A binder at this site had to accommodate exposed hydrophobic side chains interspersed with charged and polar groups, which are costly to strip of water unless they find a partner. The target was a NIF system FeS cluster assembly NifU C-terminal domain-containing protein from Campylobacterales, and the binder was a helical minibinder of 78 residues. All structures and outcomes were computed, not measured.

Target sequence: MSKEEEFKAKTLVEKINAIDQVIIDKIRDFLVKDNGDLDLVHVEEKNDLILVYIEYQGACTSCESSGSTHTSIQNILQRMLSNDIRVLTV

Starting binder: SPYEGLSKSELVFRVFMAMRPLREAAARGGLSYLFDEVVRLMGAYEHSDDPGEDNRLHDQILAALRRFMRRARRVAAQ

Predicted starting complex, target first:
Amino acid sequence: MSKEEEFKAKTLVEKINAIDQVIIDKIRDFLVKDNGDLDLVHVEEKNDLILVYIEYQGACTSCESSGSTHTSIQNILQRMLSNDIRVLTV
Amino acid sequence: SPYEGLSKSELVFRVFMAMRPLREAAARGGLSYLFDEVVRLMGAYEHSDDPGEDNRLHDQILAALRRFMRRARRVAAQ
Repeated sequence: MSKEEEFKAKTLVEKINAIDQVIIDKIRDFLVKDNGDLDLVHVEEKNDLILVYIEYQGACTSCESSGSTHTSIQNILQRMLSNDIRVLTV
Repeated sequence: SPYEGLSKSELVFRVFMAMRPLREAAARGGLSYLFDEVVRLMGAYEHSDDPGEDNRLHDQILAALRRFMRRARRVAAQ
């Protein structure tokens, strides 16, 4: 079973756990280099997508940096878990 | 109550985030079965299509969460 199929078969609570683990393992090191961090605010499933709501902390709040960082975070989650993940900022 | 008025996804997320910091302590104390019960109930809640069942599962989740938190906090404090 593919990685995508395994993720999609998870319950929402299992999806949240997987997303949180990728943030801890892959994304925070990326943000620390720019003196930033993020908080996971919410996860929901809507219209066959998995919506991941985050709030940026520290230096990552600049408009230009946030745009590039946002794309990187979404790409990492999609590669590790599912192409149906969409990252939204609050 | 921090769990009132929430959609199913909001409830599941908040319950998970409450339990998450205590998971390792719970495992040390032999309490993983309490964690697993909350997860099982949340899975059933996600799949329910009946308002009466939804209300029962909501209450069962919160009761199971209270049991987990009480026991796991005691282990974490040791």

The site spanned a helical face of the target, including Leu12, Val13, Glu14 and Asp20, and a strand from Leu38 to Val43. Below, residues belong to the binder unless identified as the target's.

## Candidate 1: Ser9 and His47

With proline in place of Ser9 and arginine in place of His47, the interface was predicted to be far more stable than at the start. In helix 1, Ser9 had grazed target Leu12, His42, Val43 and Glu44, whereas proline grazed only Leu12. In helix 2, Arg47 just reached target Thr11, where histidine had made no lasting contact. Elsewhere, Arg23 gained a salt bridge to target Asp20. That pairing may have helped, but neither swap could be credited alone. Both were carried forward.

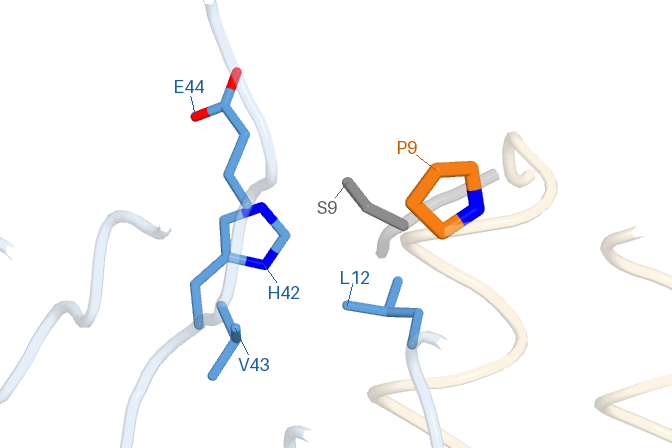
Proline (new, orange) in place of Ser9 (old, gray), with target Leu12, His42, Val43 and Glu44 in blue. Here and below, any dashes link polar atoms that lie close in one sampled model; the description keeps to bonds found in a majority of the models.

## Candidate 2: Gly43

The variant with alanine in place of Gly43 was predicted to bind better. Glycine had brushed target Thr11 and Val13, while alanine rested against target Glu14. Helix 1 also gained contacts with target Gln21 and Ile24, though Val39 left target Val13. Alanine may have steadied helix 2, and it was kept.

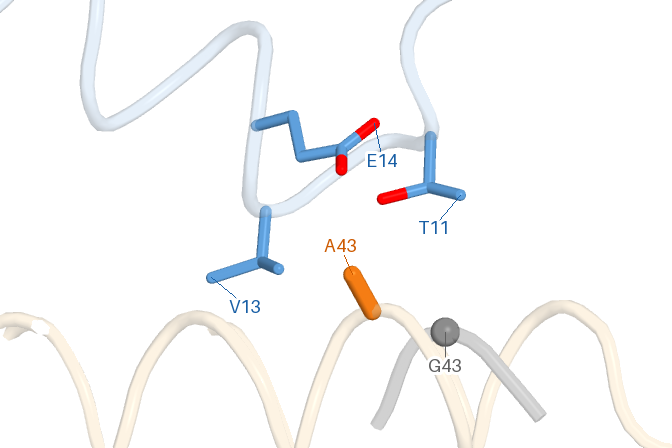
Alanine in place of Gly43, with target Thr11, Val13 and Glu14.

## Candidate 3: Glu46 and Arg47

Asparagine in place of Glu46 and serine in place of Arg47 appeared to compromise modelled binding severely. Glu46 had hydrogen-bonded to target Thr11 and the backbone of target Leu12 and Val13; the shorter asparagine merely lay against Leu12. Serine lost the salt bridge that Arg47 by then made with target Glu14. Removing these neighboring polar links together plausibly caused the decline, and neither swap was kept.

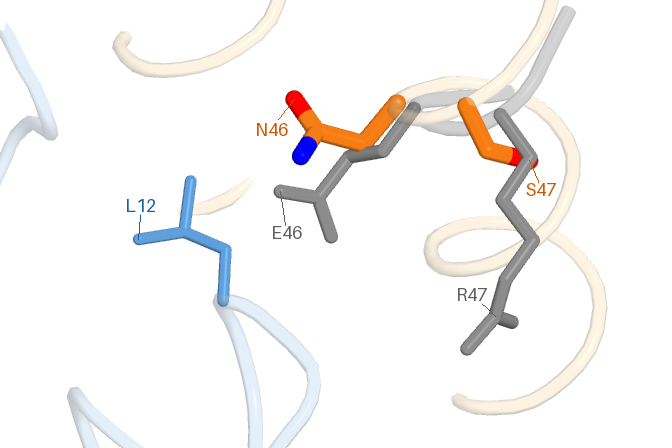
Asparagine in place of Glu46 and serine in place of Arg47, with target Leu12 and the old binder overlaid on the new pose.

## Candidate 4: Val39

When isoleucine was introduced in place of Val39, predicted binding was essentially unchanged. Both side chains met target Asn17 from helix 2, so the extra carbon found no new partner, and Met17 lost contact with target Leu40. Valine stayed.

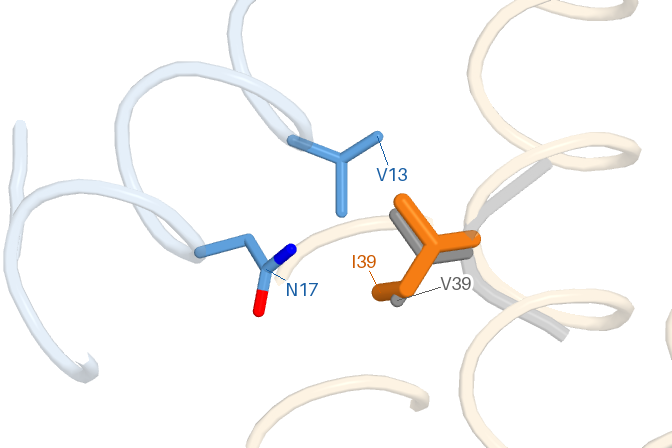
Isoleucine in place of Val39, with target Val13 and Asn17.

## Candidate 5: Ala43

The outcome of valine in place of Ala43 was no real change in computed binding. Valine leaned on target Glu14 as alanine had, while Val39 left target Asn17. A methyl group apparently sufficed, and alanine remained.

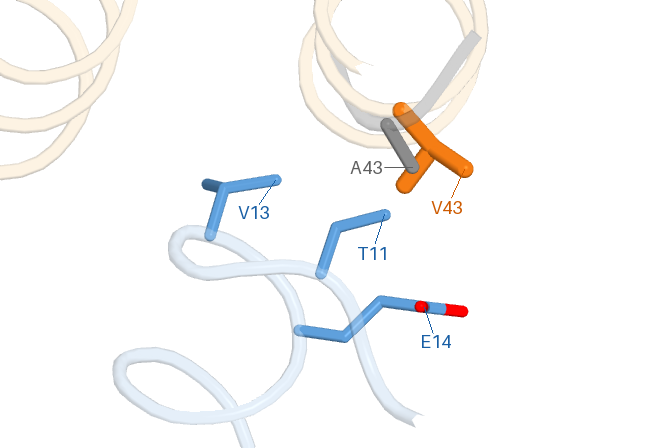
Valine in place of Ala43, with target Thr11, Val13 and Glu14.

## Candidate 6: Phe13

The modelled interface was more stable with asparagine in place of Phe13. In the best design so far, this helix 1 ring had rested only on target His42. Asparagine preserved that contact and added hydrogen bonds to His42 and the backbone of target Val43. Met17 also reached target Val41 and His42, although Phe16 left target Val13. A small amide probably suited the strand's polar groups better than a hydrophobic ring. The swap was carried forward.

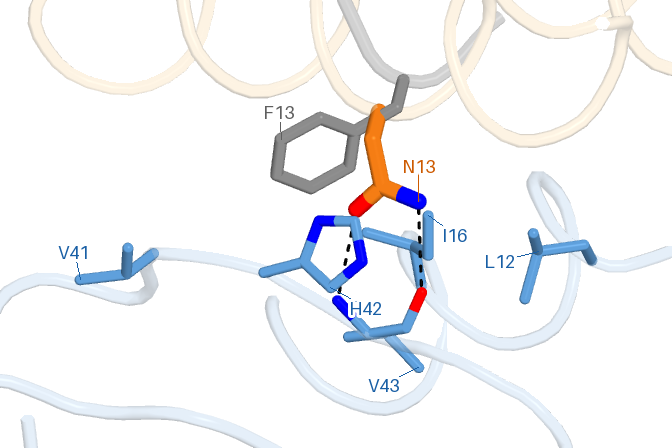
Asparagine in place of Phe13, with target Leu12, Ile16, Val41, His42 and Val43.

## Candidate 7: Tyr3 and Asn13

The variant with leucine in place of Tyr3 and glutamine in place of Asn13 was expected to bind about equally well. Position 3, in a loop, engaged the target in neither form. Glutamine lost the hydrogen bond to target His42 but still touched it and bonded to the backbone of target Val43, which may have been enough. Neither swap was adopted.

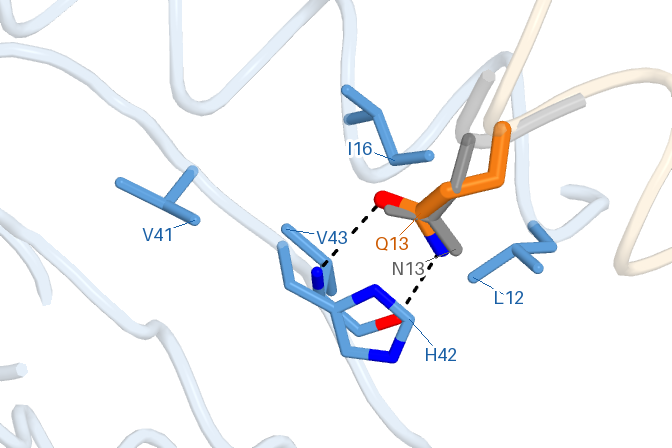
Glutamine in place of Asn13, with target Leu12, Ile16, Val41, His42 and Val43.

## Candidate 8: Glu46

Glycine in place of Glu46 appeared neutral in the predictions. It gave up all of glutamate's packing and hydrogen bonds with target Thr11, Leu12 and Val13, so the contacts did not explain the result. Glu46 was retained, though it seemed dispensable in this background.

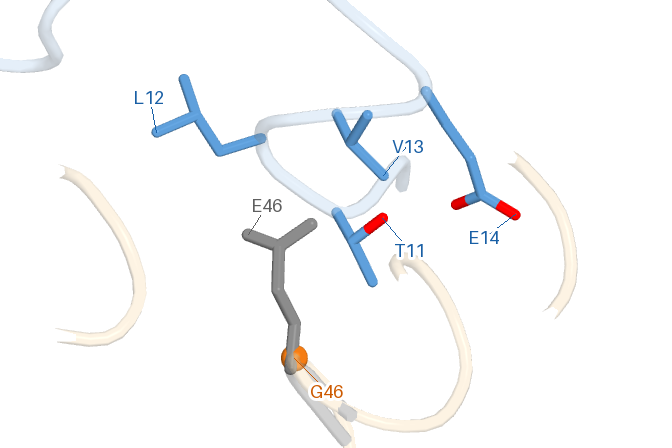
Glycine in place of Glu46, with target Thr11, Leu12, Val13 and Glu14.

## Candidate 9: Glu24 and Met42

When tryptophan was introduced in place of both Glu24 and Met42, predicted binding weakened. Trp24, in helix 1, still met target Ile24 but forfeited the salt bridge to target Arg28. Trp42, in helix 2, touched target Val13 as methionine had. Among other shifts, Asn13 lost its hydrogen bond to target His42, and Phe16 traded target Asn17 and Asp20 for Val13. Either lost charge or added bulk could have been responsible, and both swaps were dropped.

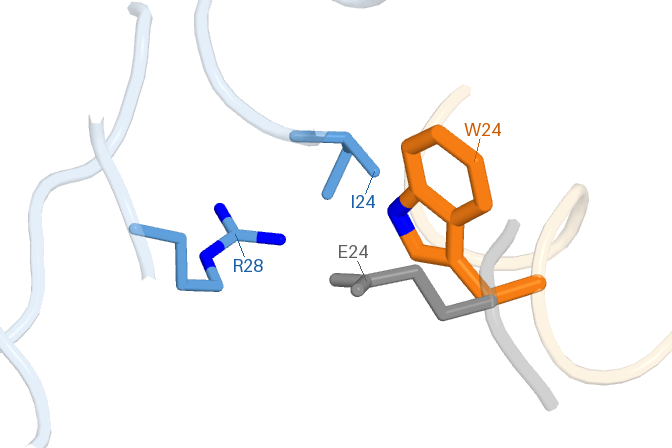
Tryptophan in place of Glu24, with target Ile24 and Arg28.

## Candidate 10: Asn55 and Arg67

Glutamate in place of both Asn55 and Arg67 brought no real change in computed binding. These helix 3 positions had no persistent target contact before or after, which probably explained their tolerance of negative charge. The swaps were not kept.

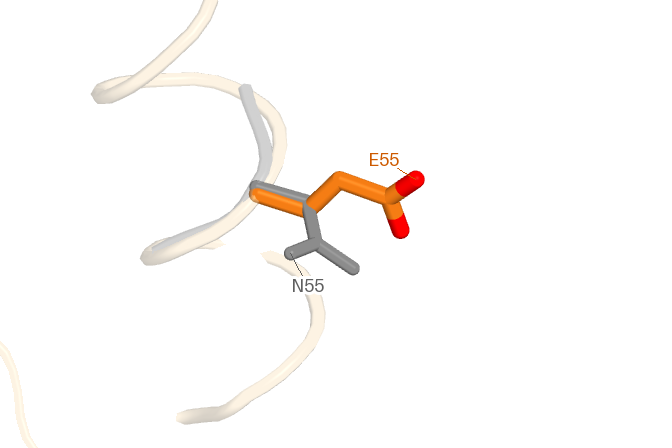
Glutamate in place of Asn55, with no target residue near enough to draw.

## Candidate 11: Ala43

With threonine in place of Ala43, the modelled interface was about as stable as before. Threonine touched target Thr11 as well as Glu14, while Glu46 stopped packing against target Val13. As with valine, a branched side chain offered no evident advantage, so alanine stayed.

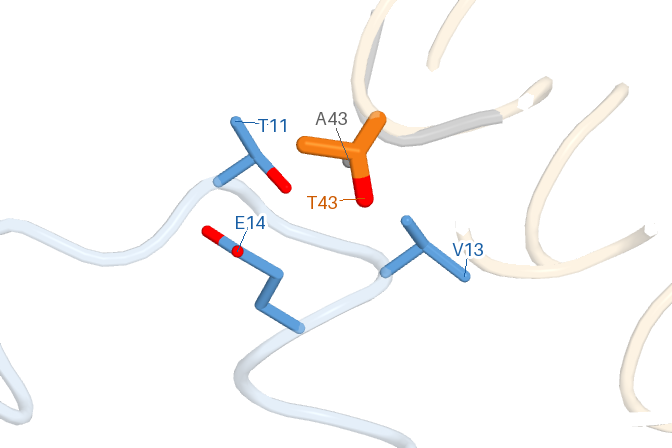
Threonine in place of Ala43, with target Thr11, Val13 and Glu14.

## Candidate 12: Glu46

The variant with phenylalanine in place of Glu46 was predicted to bind about as well as the best design so far. The ring lay against target Thr11 and Leu12 without glutamate's hydrogen bonds, again suggesting that those bonds were optional here. It was not adopted.

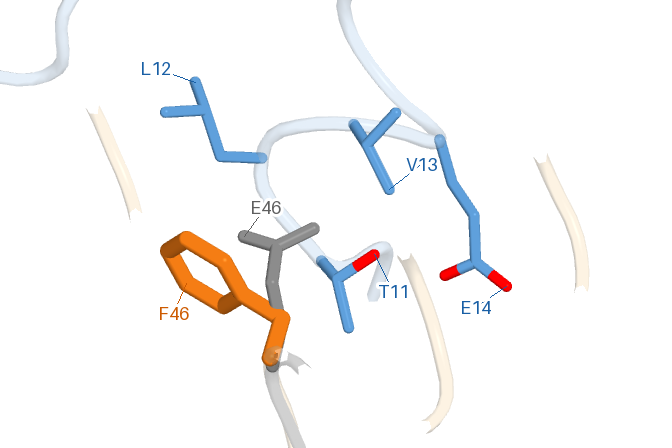
Phenylalanine in place of Glu46, with target Thr11, Leu12, Val13 and Glu14.

## Candidate 13: Arg23 and Glu46

Isoleucine in place of Arg23 and lysine in place of Glu46 appeared to undermine predicted binding greatly. The variant could not be placed reliably on the target, so its contacts were unknown. From helix 1, Arg23 had paired with target Asp20, hydrogen-bonded to target Asn17 and rested on target Ile24. Isoleucine could not supply those polar links, though charge reversal at position 46 may also have mattered. Both swaps were discarded.

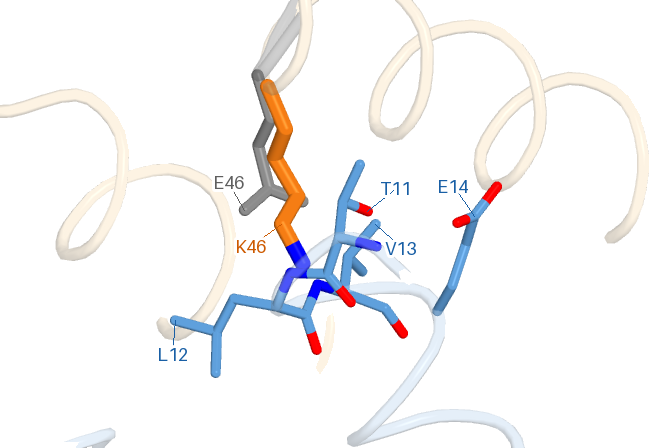
Lysine in place of Glu46, overlaid on the earlier design's pose, with target Thr11, Leu12, Val13 and Glu14.

## Candidate 14: Arg23 and Glu46

When leucine in place of Arg23 and tyrosine in place of Glu46 were introduced, computed binding fell sharply. Again no dependable pose emerged, and neither swap was kept. Because position 46 had tolerated the similar phenylalanine, losing Arg23's polar contacts was the likelier cause, although no candidate changed it alone.

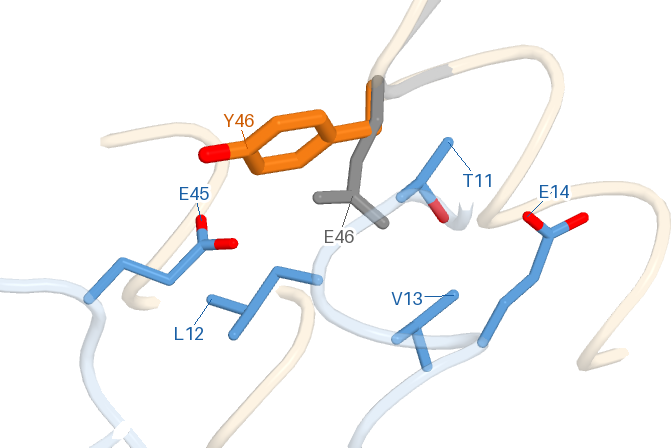
Tyrosine in place of Glu46, overlaid on the earlier design's pose, with target Thr11 through Glu14 and Glu45.

## Candidate 15: Glu46 and Arg47

The outcome of tryptophan in place of Glu46 and serine in place of Arg47 was no appreciable change in predicted binding. Glutamate's hydrogen bonds and arginine's salt bridge to target Glu14 disappeared, while tryptophan covered target Thr11 and Leu12. Its broad ring may have compensated where asparagine in candidate 3 could not, or Asn13, acquired since, may have made this region less critical. Neither swap was retained.

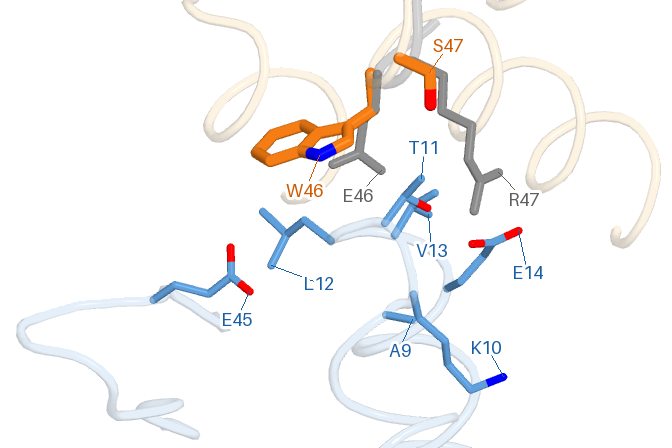
Tryptophan in place of Glu46 and serine in place of Arg47, with target Ala9 through Glu14 and Glu45.

## Candidate 16: Met42

The interface with alanine in place of Met42 was expected to be about as stable as before. Alanine still reached target Val13, against which Phe16 gained packing and Glu46 lost it. A long side chain seemed unnecessary, but methionine stayed.

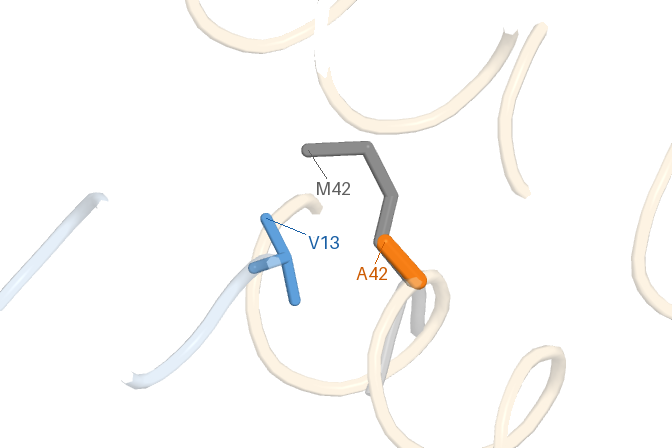
Alanine in place of Met42, with target Val13.

## The best design and the site's preferences

Candidate 6 was the best overall, combining Pro9, Asn13, Ala43 and Arg47. Its interface was modelled with confidence, and it was predicted to bind far better than the start.

Final binder: SPYEGLSKPELVNRVFMAMRPLREAAARGGLSYLFDEVVRLMAAYERSDDPGEDNRLHDQILAALRRFMRRARRVAAQ

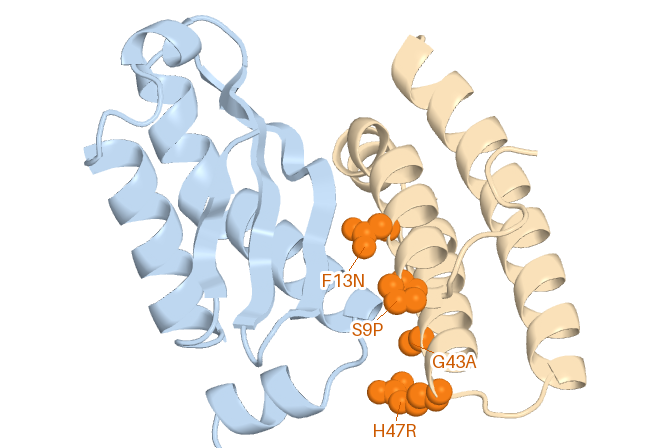
The final complex, with the target pale blue, the binder pale orange and side chains that differ from the start as orange spheres.

The predictions favored a helix 1 that matched the target's polar groups: an amide at position 13 for the backbone of target Val43, arginine at 23 for target Asp20 and Asn17, and possibly glutamate at 24 for target Arg28. The last two preferences were inferred from paired swaps. Val12, Phe16 and Met17 supplied hydrophobic packing, and Arg20 also paired with target Asp20, but none of these was varied.

On helix 2, the predictions favored alanine over glycine at 43, with no further gain from valine or threonine. Arg47, opposite target Glu14, was favored jointly with Pro9, while position 46 accepted glycine or phenylalanine as readily as glutamate. The combinations to avoid were a hydrophobic residue at 23 alongside a change at 46, tryptophans at both 24 and 42, and, at least with Phe13 present, short neutral side chains at both 46 and 47.